# Shaping a nanobody against a bacterial diphthamide synthase domain

A tryptophan sits on a loop of our target, with a proline beside it, offering a broad, flat ring to an approaching binder. The target is a bacterial diphthamide synthase domain-containing protein, and the binder is a nanobody of 118 residues. All structures and changes in binding described here come from computer predictions, with nothing measured at the bench.

Target sequence: MTISASTGIKRVLLSWSSGKDSAWTLYQLQQDPMVEVVGLLTTFNEEFNRSAIHGVRQQLLRLQAEAAGLPLIEIPLPWPCSNEQYESLMGTALDNARAQLKIDAVAFGDLYLEDIRSYREAKMQGTGLELLFPLWQIPTDQLARQMIAGGLKAAITCLDPRVMPEHFAGAQFSTRLLEDLPEAVDPCGENGEFHTFAWDGPMFSKPIAVVGGEVVKRDGFVYADLLLEDGP

Starting nanobody: QVKLEESGGGLVQAGGSLRLSCAASGRSLFVLSYGWFRQTPGKERELVAAILSGGGYYHYADSVKGRFTISRDNAKSTVYLQMNSLKPEDTAVYYCAALDDEILWWYWGPGTQVTVSS

Structure prediction before any mutation:
Amino acid sequence: MTISASTGIKRVLLSWSSGKDSAWTLYQLQQDPMVEVVGLLTTFNEEFNRSAIHGVRQQLLRLQAEAAGLPLIEIPLPWPCSNEQYESLMGTALDNARAQLKIDAVAFGDLYLEDIRSYREAKMQGTGLELLFPLWQIPTDQLARQMIAGGLKAAITCLDPRVMPEHFAGAQFSTRLLEDLPEAVDPCGENGEFHTFAWDGPMFSKPIAVVGGEVVKRDGFVYADLLLEDGP
Amino acid sequence: QVKLEESGGGLVQAGGSLRLSCAASGRSLFVLSYGWFRQTPGKERELVAAILSGGGYYHYADSVKGRFTISRDNAKSTVYLQMNSLKPEDTAVYYCAALDDEILWWYWGPGTQVTVSS
């Protein structure tokens, strides 16, 4: 980790996607005494936040940020959103974060997909912000086991039934799951085989209060919906 | 890598119909939205039609409403654009696009030419 010239502590904004990779990235950054994570950054679709399902998704992200003890910068996006609109809205959000949070860097939880990393690097060119990829190219079988051994709790929220059995939807991300995965499935799901929601771990002060919803097929994928526990 | 590939373009007379298809291949991509864009020389790509991947939400450019229909075949990971009552103004390169659910950026195909003769 590069030490900043002024204070020696790098102020980092973490791109947050709710899954195991973002959560583990947060934990790894927190282990570096020369790094301070000052906030989480996420995007959401403003139009769909009005539906019960999408509103629940955004509320879960806010609960994760609360449990992490970090502010959540939420960027509302229209639907459809052009790439030009995305760039403008993201640029404004990053300018505000530099002014208000004094960030030096943006971190991402990407593991080894070169096209995604190159895309982020191109979009951030000229911003003056350093890009960090703390989990980059760690062998995914080792990384998955490190996450589990480190106390990360996550559930499979969606999967591609063309590459893995549907019954994994809603399952916990565990050593048993890793042993039962077909050999061709990436242990971290990096090829899009599955996504997760992180509901507990060393990066959170308390578990996220979620309950399982329906398992449904949408658009050729299998989803295990998550719901909020009812509040007081 | 995510790859999108369009087919079904070509030359058609005004008033005619074409159906564009788009196949996705490569790594799995959890997609928020699929769309069709078009571009004429010297102009920026314009959104023609979009469909939310869960269904039920559609967007059409005013210039194509009532004439074009976007649809999906989830089983084949295929997106279609049915273009009816074609006009010479619809002449363009048509691009299939997929909006990544996580990074919220459109992946593009190489495009297919549609030419509508008067």

Numbering runs sequentially along each chain, without an antibody numbering scheme. The tryptophan is target W79, and the nanobody's CDR2 gathers around it and the nearby P80 and F48. CDR1 reaches toward target D115 and the loop around G192, while CDR3 meets the helix carrying target I116 and Y119. Each step alters the template, meaning the best design so far, and is judged against it.

## 1. R27S

What happens if a long arginine in CDR1 becomes a small serine? With R27S, the design ranks far lower than the start, which remains the template.

Binder R27 lies against target L113 and N191 and forms a salt bridge with D115. Serine has neither the reach nor the charge to do that, a likely reason for the drop. The variant cannot be placed reliably on the target, so its own contacts are unknown.

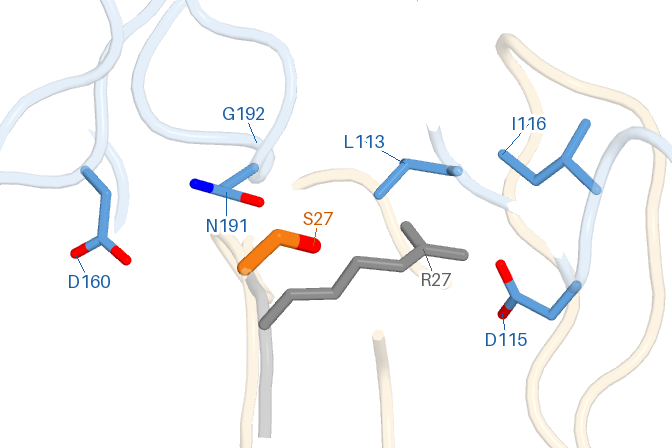
R27S laid onto the earlier pose, with the old side chain gray, the new one orange, and target residues including L113, D115 and N191 blue. Throughout, dashed lines are the polar contacts of just the one model drawn; the description keeps to bonds found in a majority of the models.

## 2. Y107M

How does a flexible methionine compare with the tyrosine at the end of CDR3? Y107M ranks far higher and becomes the template.

The tyrosine only grazes target D115 and I116, and the methionine makes no consistent contact. Elsewhere, framework N74 gains a hydrogen bond to the backbone of target D219, while binder R27, D101 and E102 lose their respective contacts with target N191, R57 and S17. These changes do not readily explain so large a gain. Perhaps removing the ring lets CDR3 settle differently.

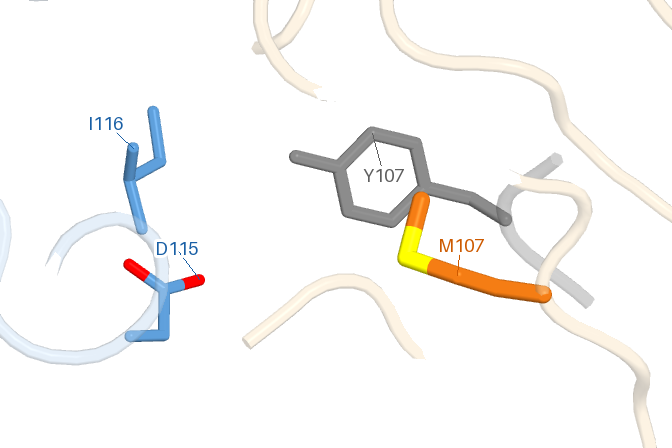
Y107M beside target D115 and I116.

## 3. Y57V

Now take a tyrosine in CDR2: what does valine do in its place? Y57V ranks far lower and is set aside.

Binder Y57 rests against both F48 and W79 of the target. Valine keeps the contact with W79 but loses F48. Both side chains offer nonpolar surface, so the inference is that this position needs enough breadth to span the two aromatic rings.

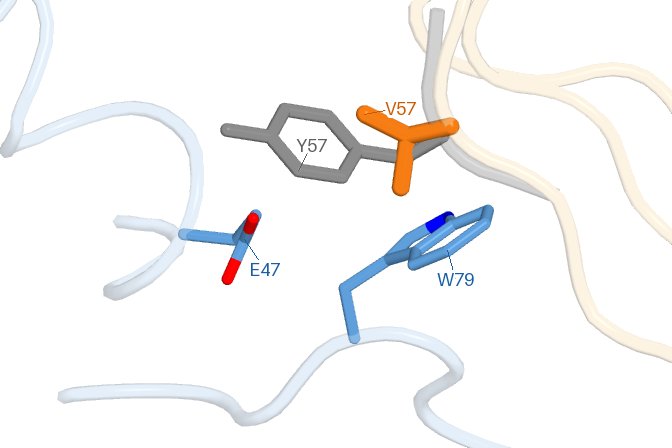
Y57V near target E47 and W79, with the old binder laid onto the new pose.

## 4. H59V and W106T

What if CDR2 and CDR3 each exchange an aromatic side chain for a small, branched one? Together, H59V and W106T rank far lower, and neither is kept.

In the template, binder H59 touches target W79 and P80. Binder W106 hydrogen-bonds to the backbone of target C81, lies along S82 and N83, and bonds to N83 through its own backbone. The variant yields no trustworthy pose, and this pair alone cannot tell us how to divide the blame.

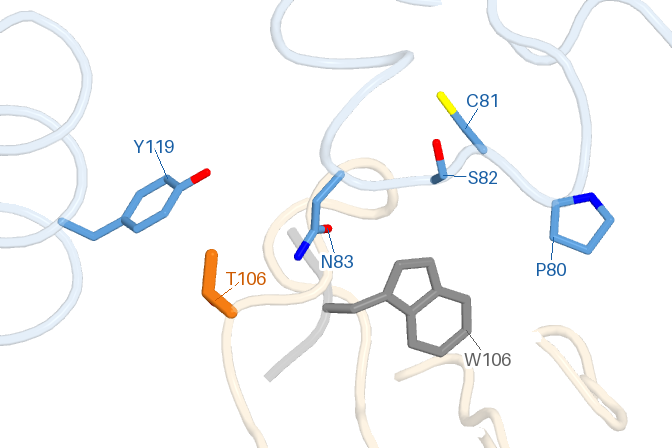
W106T from the double variant, laid onto the earlier pose near target P80, C81, S82 and N83.

## 5. W106T

What does W106T do by itself? It also ranks far lower, leaving the template unchanged.

Threonine finds no lasting contact, and the nanobody shifts. Binder W105 takes over the hydrogen bond to target C81, while binder I103 leaves target I116 and Y119, and binder R27 leaves target L113. The tryptophan at 106 therefore seems to help hold CDR3 in register. Its loss is enough to cause a large drop, so the effect of H59V remains unknown.

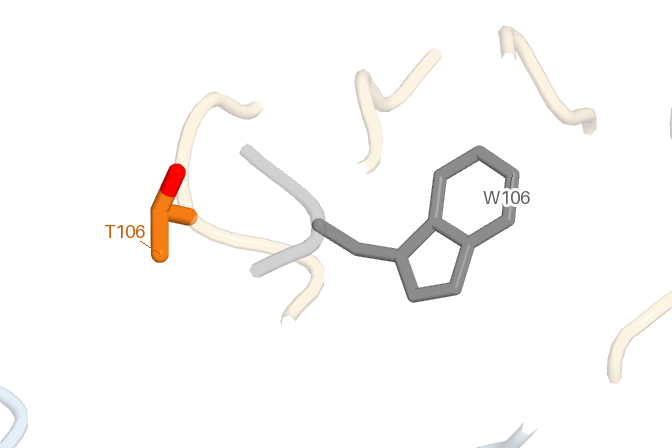
W106T with the old binder laid onto the new pose and no target residue near enough to draw.

## 6. D101W

Suppose a small acid in CDR3 becomes a bulky tryptophan: which way does the design move? D101W ranks lower and is not carried forward.

The aspartate only brushes target I53 and H54, whereas tryptophan settles against both and against H195. Meanwhile, binder F30 loses its contact with target F221. The new ring may disturb CDR1, or the lost charge may matter. Added contact at one position does not guarantee a better interface overall.

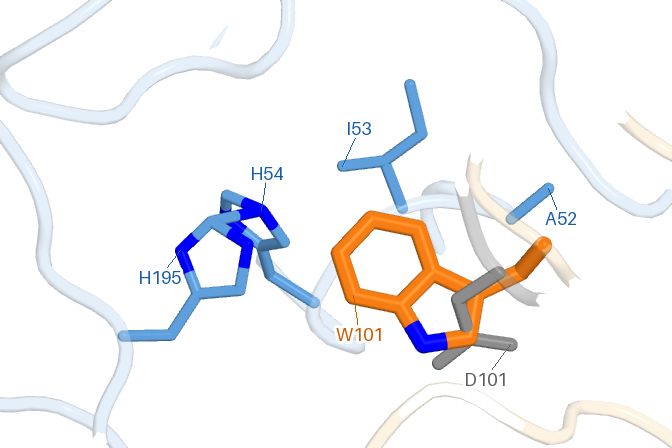
D101W among target A52, I53, H54 and H195.

## 7. W105I

What follows when the CDR3 tryptophan at 105 becomes isoleucine? W105I ranks about the same, so the template keeps its tryptophan.

Binder W105 touches target N83, Y86, E87, Y119 and K123. Isoleucine preserves all of these except K123, and framework S77 gains a hydrogen bond to target R162. A smaller hydrophobic side chain apparently does much the same job here.

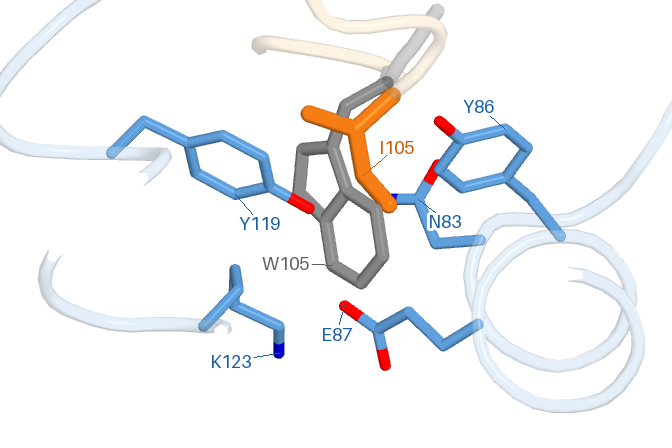
W105I with target N83, Y86, E87, Y119 and K123.

## 8. W105I and W106F

And if that isoleucine comes with phenylalanine next door? The combination of W105I and W106F ranks far lower and is discarded.

The pose shifts, and binder I105 retains only target Y119. Binder F106 finds target L77, W79, C81 and Y86, but the hydrogen bonds to C81 and N83 are gone. Since W105I alone is neutral, W106F is implicated, at least in this pairing. Phenylalanine is aromatic but lacks tryptophan's ring NH, which suggests that position 106 needs a hydrogen-bond donor held on a large ring.

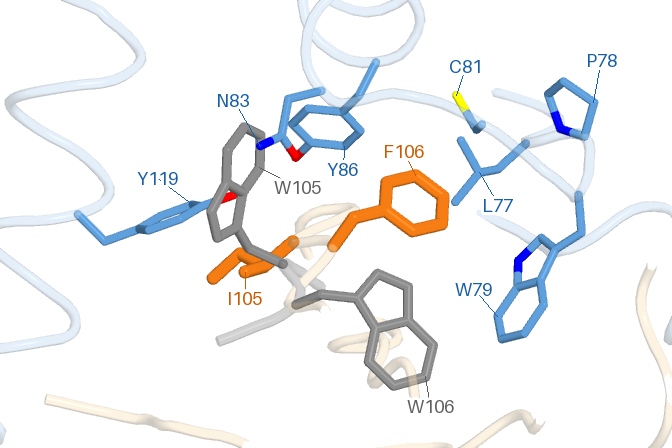
W106F and W105I amid target residues including W79, C81, Y86 and Y119.

## 9. I103R

How does a positive charge fare in place of a CDR3 isoleucine? I103R ranks lower, and the template stands.

Binder I103 nestles against target I116 and Y119. Arginine keeps I116, loses Y119 and brings its charge close to target R120. Binder N74 also loses its bond to target D219. A poorer nonpolar fit and repulsion between like charges are both plausible costs.

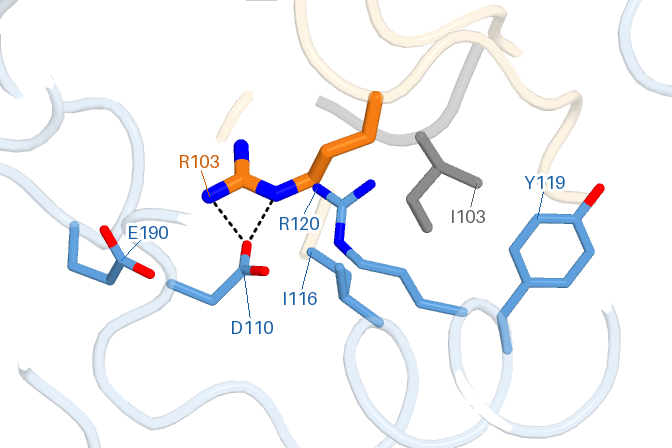
I103R near target residues including I116, Y119 and R120.

## 10. S33Q

What comes of lengthening a CDR1 serine to glutamine? The S33Q design ranks far lower, so serine stays.

In the template, binder S33 has no persistent target contact. Glutamine reaches target W79, but the nanobody moves: binder Y57 trades target F48 for E47, and binder L104 loses target T43 and Y86. New hydrogen bonds elsewhere evidently do not compensate. There is probably too little room beside W79 for the longer side chain in the original pose.

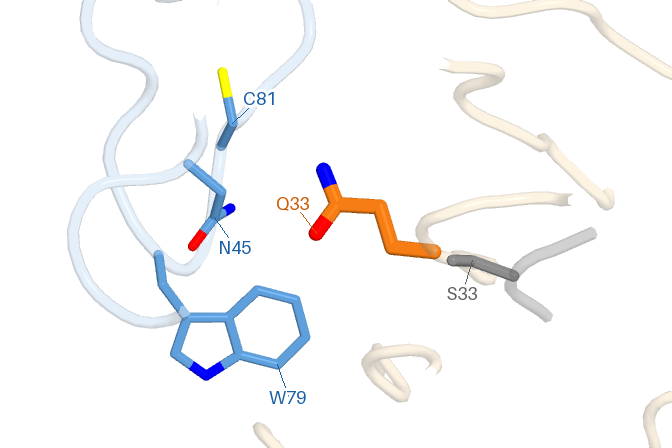
S33Q with target N45, W79 and C81.

## 11. A50I

What about adding nonpolar bulk to an alanine in CDR2? A50I ranks far lower than the template and is dropped.

Both side chains touch target W79, but with isoleucine the pose changes. Binder L47 gains contact with W79 as binder L52 loses it, and binder H59 and I103 part from target P80 and I116, respectively. Alanine seems to fill the available space already, so extra bulk may push its neighbours off the target.

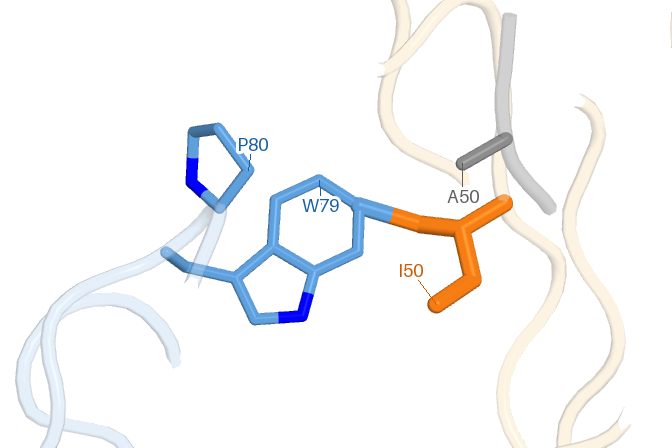
A50I beside target W79 and P80.

## 12. Y57P and D101L

Where does a design land with proline at 57 in CDR2 and leucine at 101 in CDR3? Y57P with D101L ranks far lower, and neither substitution is retained.

Binder P57 touches target E47 and W79 but misses F48, while L101 merely skims target R57. Among other rearrangements, binder L32 picks up F48, and binder L104 and W105 lose target Y86 and N83, respectively. Losing the ring at 57 echoes step 3, although the two substitutions cannot be separated here.

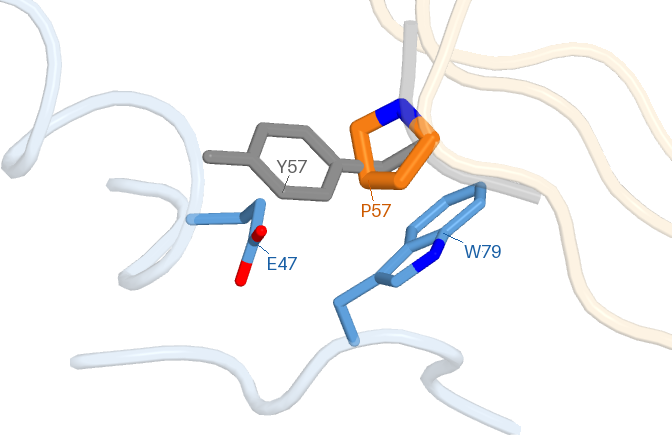
Y57P near target E47 and W79, with the old binder superimposed on the new pose.

## 13. L104I

Leucine and isoleucine have the same atoms, so what does exchanging them in CDR3 do? L104I ranks lower, and leucine is kept.

Binder L104 fits among target T43, A52, I53 and Y86. Isoleucine holds on to Y86 alone. Because it branches closer to the backbone, it probably fills the far end of this pocket less well. Shape can matter even when size and hydrophobicity hardly change.

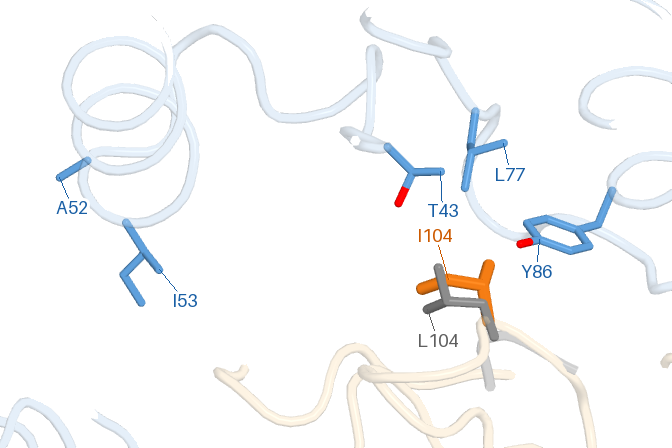
L104I among target T43, A52, I53, L77 and Y86.

## 14. I103Y

Back at position 103 in CDR3, how does an uncharged aromatic ring compare? I103Y ranks far lower and does not replace the template.

Tyrosine touches target I116 and R120 but, like arginine, loses Y119. Contacts gained elsewhere, including binder L104 with target L77, do not rescue it. Charge repulsion cannot explain both results at this position. The simpler inference is that compact isoleucine fits against the helix in a way these longer side chains cannot.

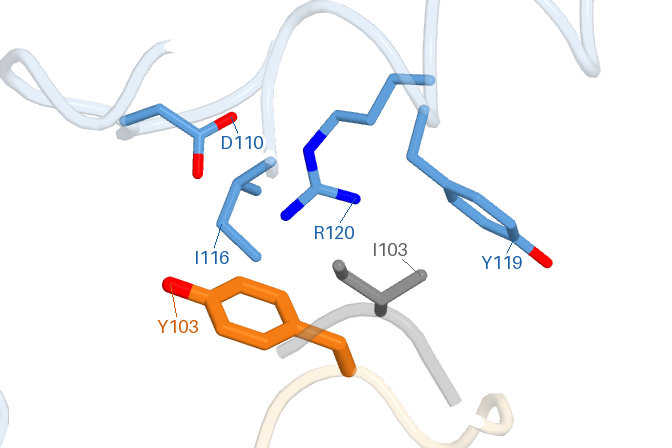
I103Y with target D110, I116, Y119 and R120.

## 15. R27V and G54Q

What is the effect of valine at 27 in CDR1 together with glutamine at 54 in CDR2? R27V plus G54Q ranks far lower, so the template carries on unchanged.

No dependable pose emerges. Valine cannot reproduce the salt bridge from binder R27 to target D115. Binder G54 hydrogen-bonds through its backbone to target R218, and adding a side chain could strain that loop. The result agrees with step 1, but either substitution could be responsible.

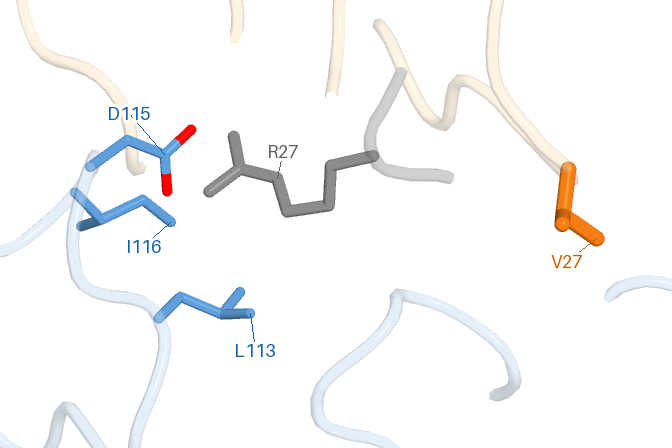
R27V laid onto the earlier pose beside target L113, D115 and I116.

## 16. E102R and W105I

What happens when a charge reversal in CDR3 accompanies the isoleucine from step 7? E102R with W105I ranks higher, and both enter the template.

Binder E102 hydrogen-bonds to target H54 and, through its backbone, to R120. Arginine instead lies against target I116, while binder I105 touches target N83, Y86, E87 and Y119. In the framework, S77 gains its bond to target R162, and R72 loses a salt bridge to target D219.

Because W105I alone makes little difference, the gain points to E102R, either by itself or in partnership with it. Arginine's long hydrocarbon stem may suit I116, and no new salt bridge appears that would credit its charge.

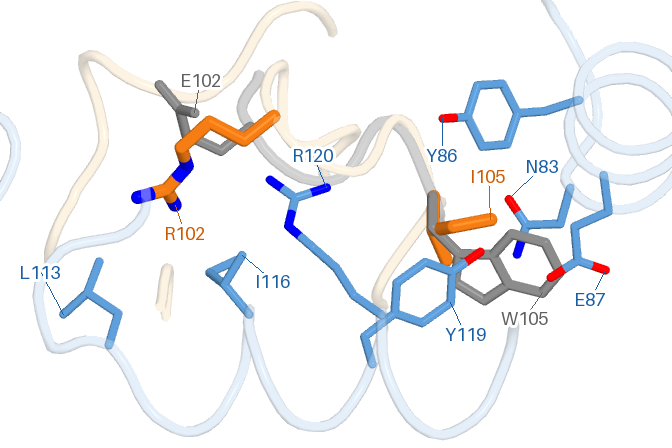
W105I and E102R with target residues including Y86, E87, I116 and Y119.

## 17. D101M

With arginine now beside it, how does the CDR3 aspartate compare with methionine? D101M ranks lower, and aspartate remains.

Either side chain makes only glancing contact with target H195. Elsewhere, binder L29 and S33 gain contacts with target L159 and W79, while framework E44 comes near the like-charged target E84. The local contacts do not explain the drop. Still, every design with a hydrophobic replacement at 101 ranks lower, hinting that aspartate's charge or small size helps the loop.

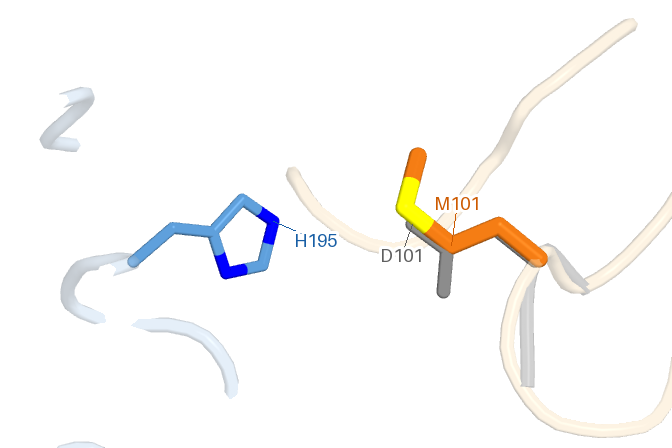
D101M beside target H195.

## What does this target want from a binder?

The best design is the one from step 16, carrying E102R, W105I and Y107M. It ranks far higher than the start, and its interface is predicted with confidence.

Final nanobody: QVKLEESGGGLVQAGGSLRLSCAASGRSLFVLSYGWFRQTPGKERELVAAILSGGGYYHYADSVKGRFTISRDNAKSTVYLQMNSLKPEDTAVYYCAALDDRILIWMWGPGTQVTVSS

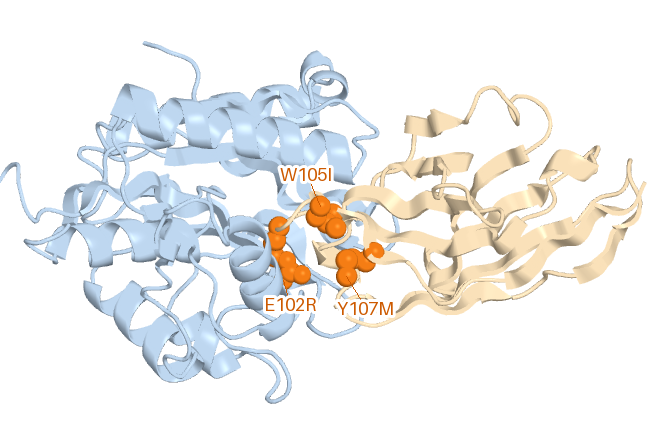
The whole final complex, with the target pale blue, the binder pale orange, and the side chains changed by E102R, W105I and Y107M as orange spheres.

Around target W79 and F48, the predictions favor a broad aromatic side chain at binder position 57 and small residues at 33 and 50, with binder L52 and H59 completing the patch. In CDR1, they favor arginine at 27, within reach of target D115.

In CDR3, they favor tryptophan at 106 for the backbone of target C81, leucine at 104 for the pocket by target T43 and Y86, and isoleucine at 103 against target I116 and Y119. Position 105 accepts tryptophan or isoleucine. At the margins, methionine is preferred to tyrosine at 107, and arginine to glutamate at 102 when paired with I105.

For predicted binding, the things to avoid are crowding target W79, shrinking binder R27, Y57 or W106, lengthening I103, moving the branch of L104, and making D101 hydrophobic.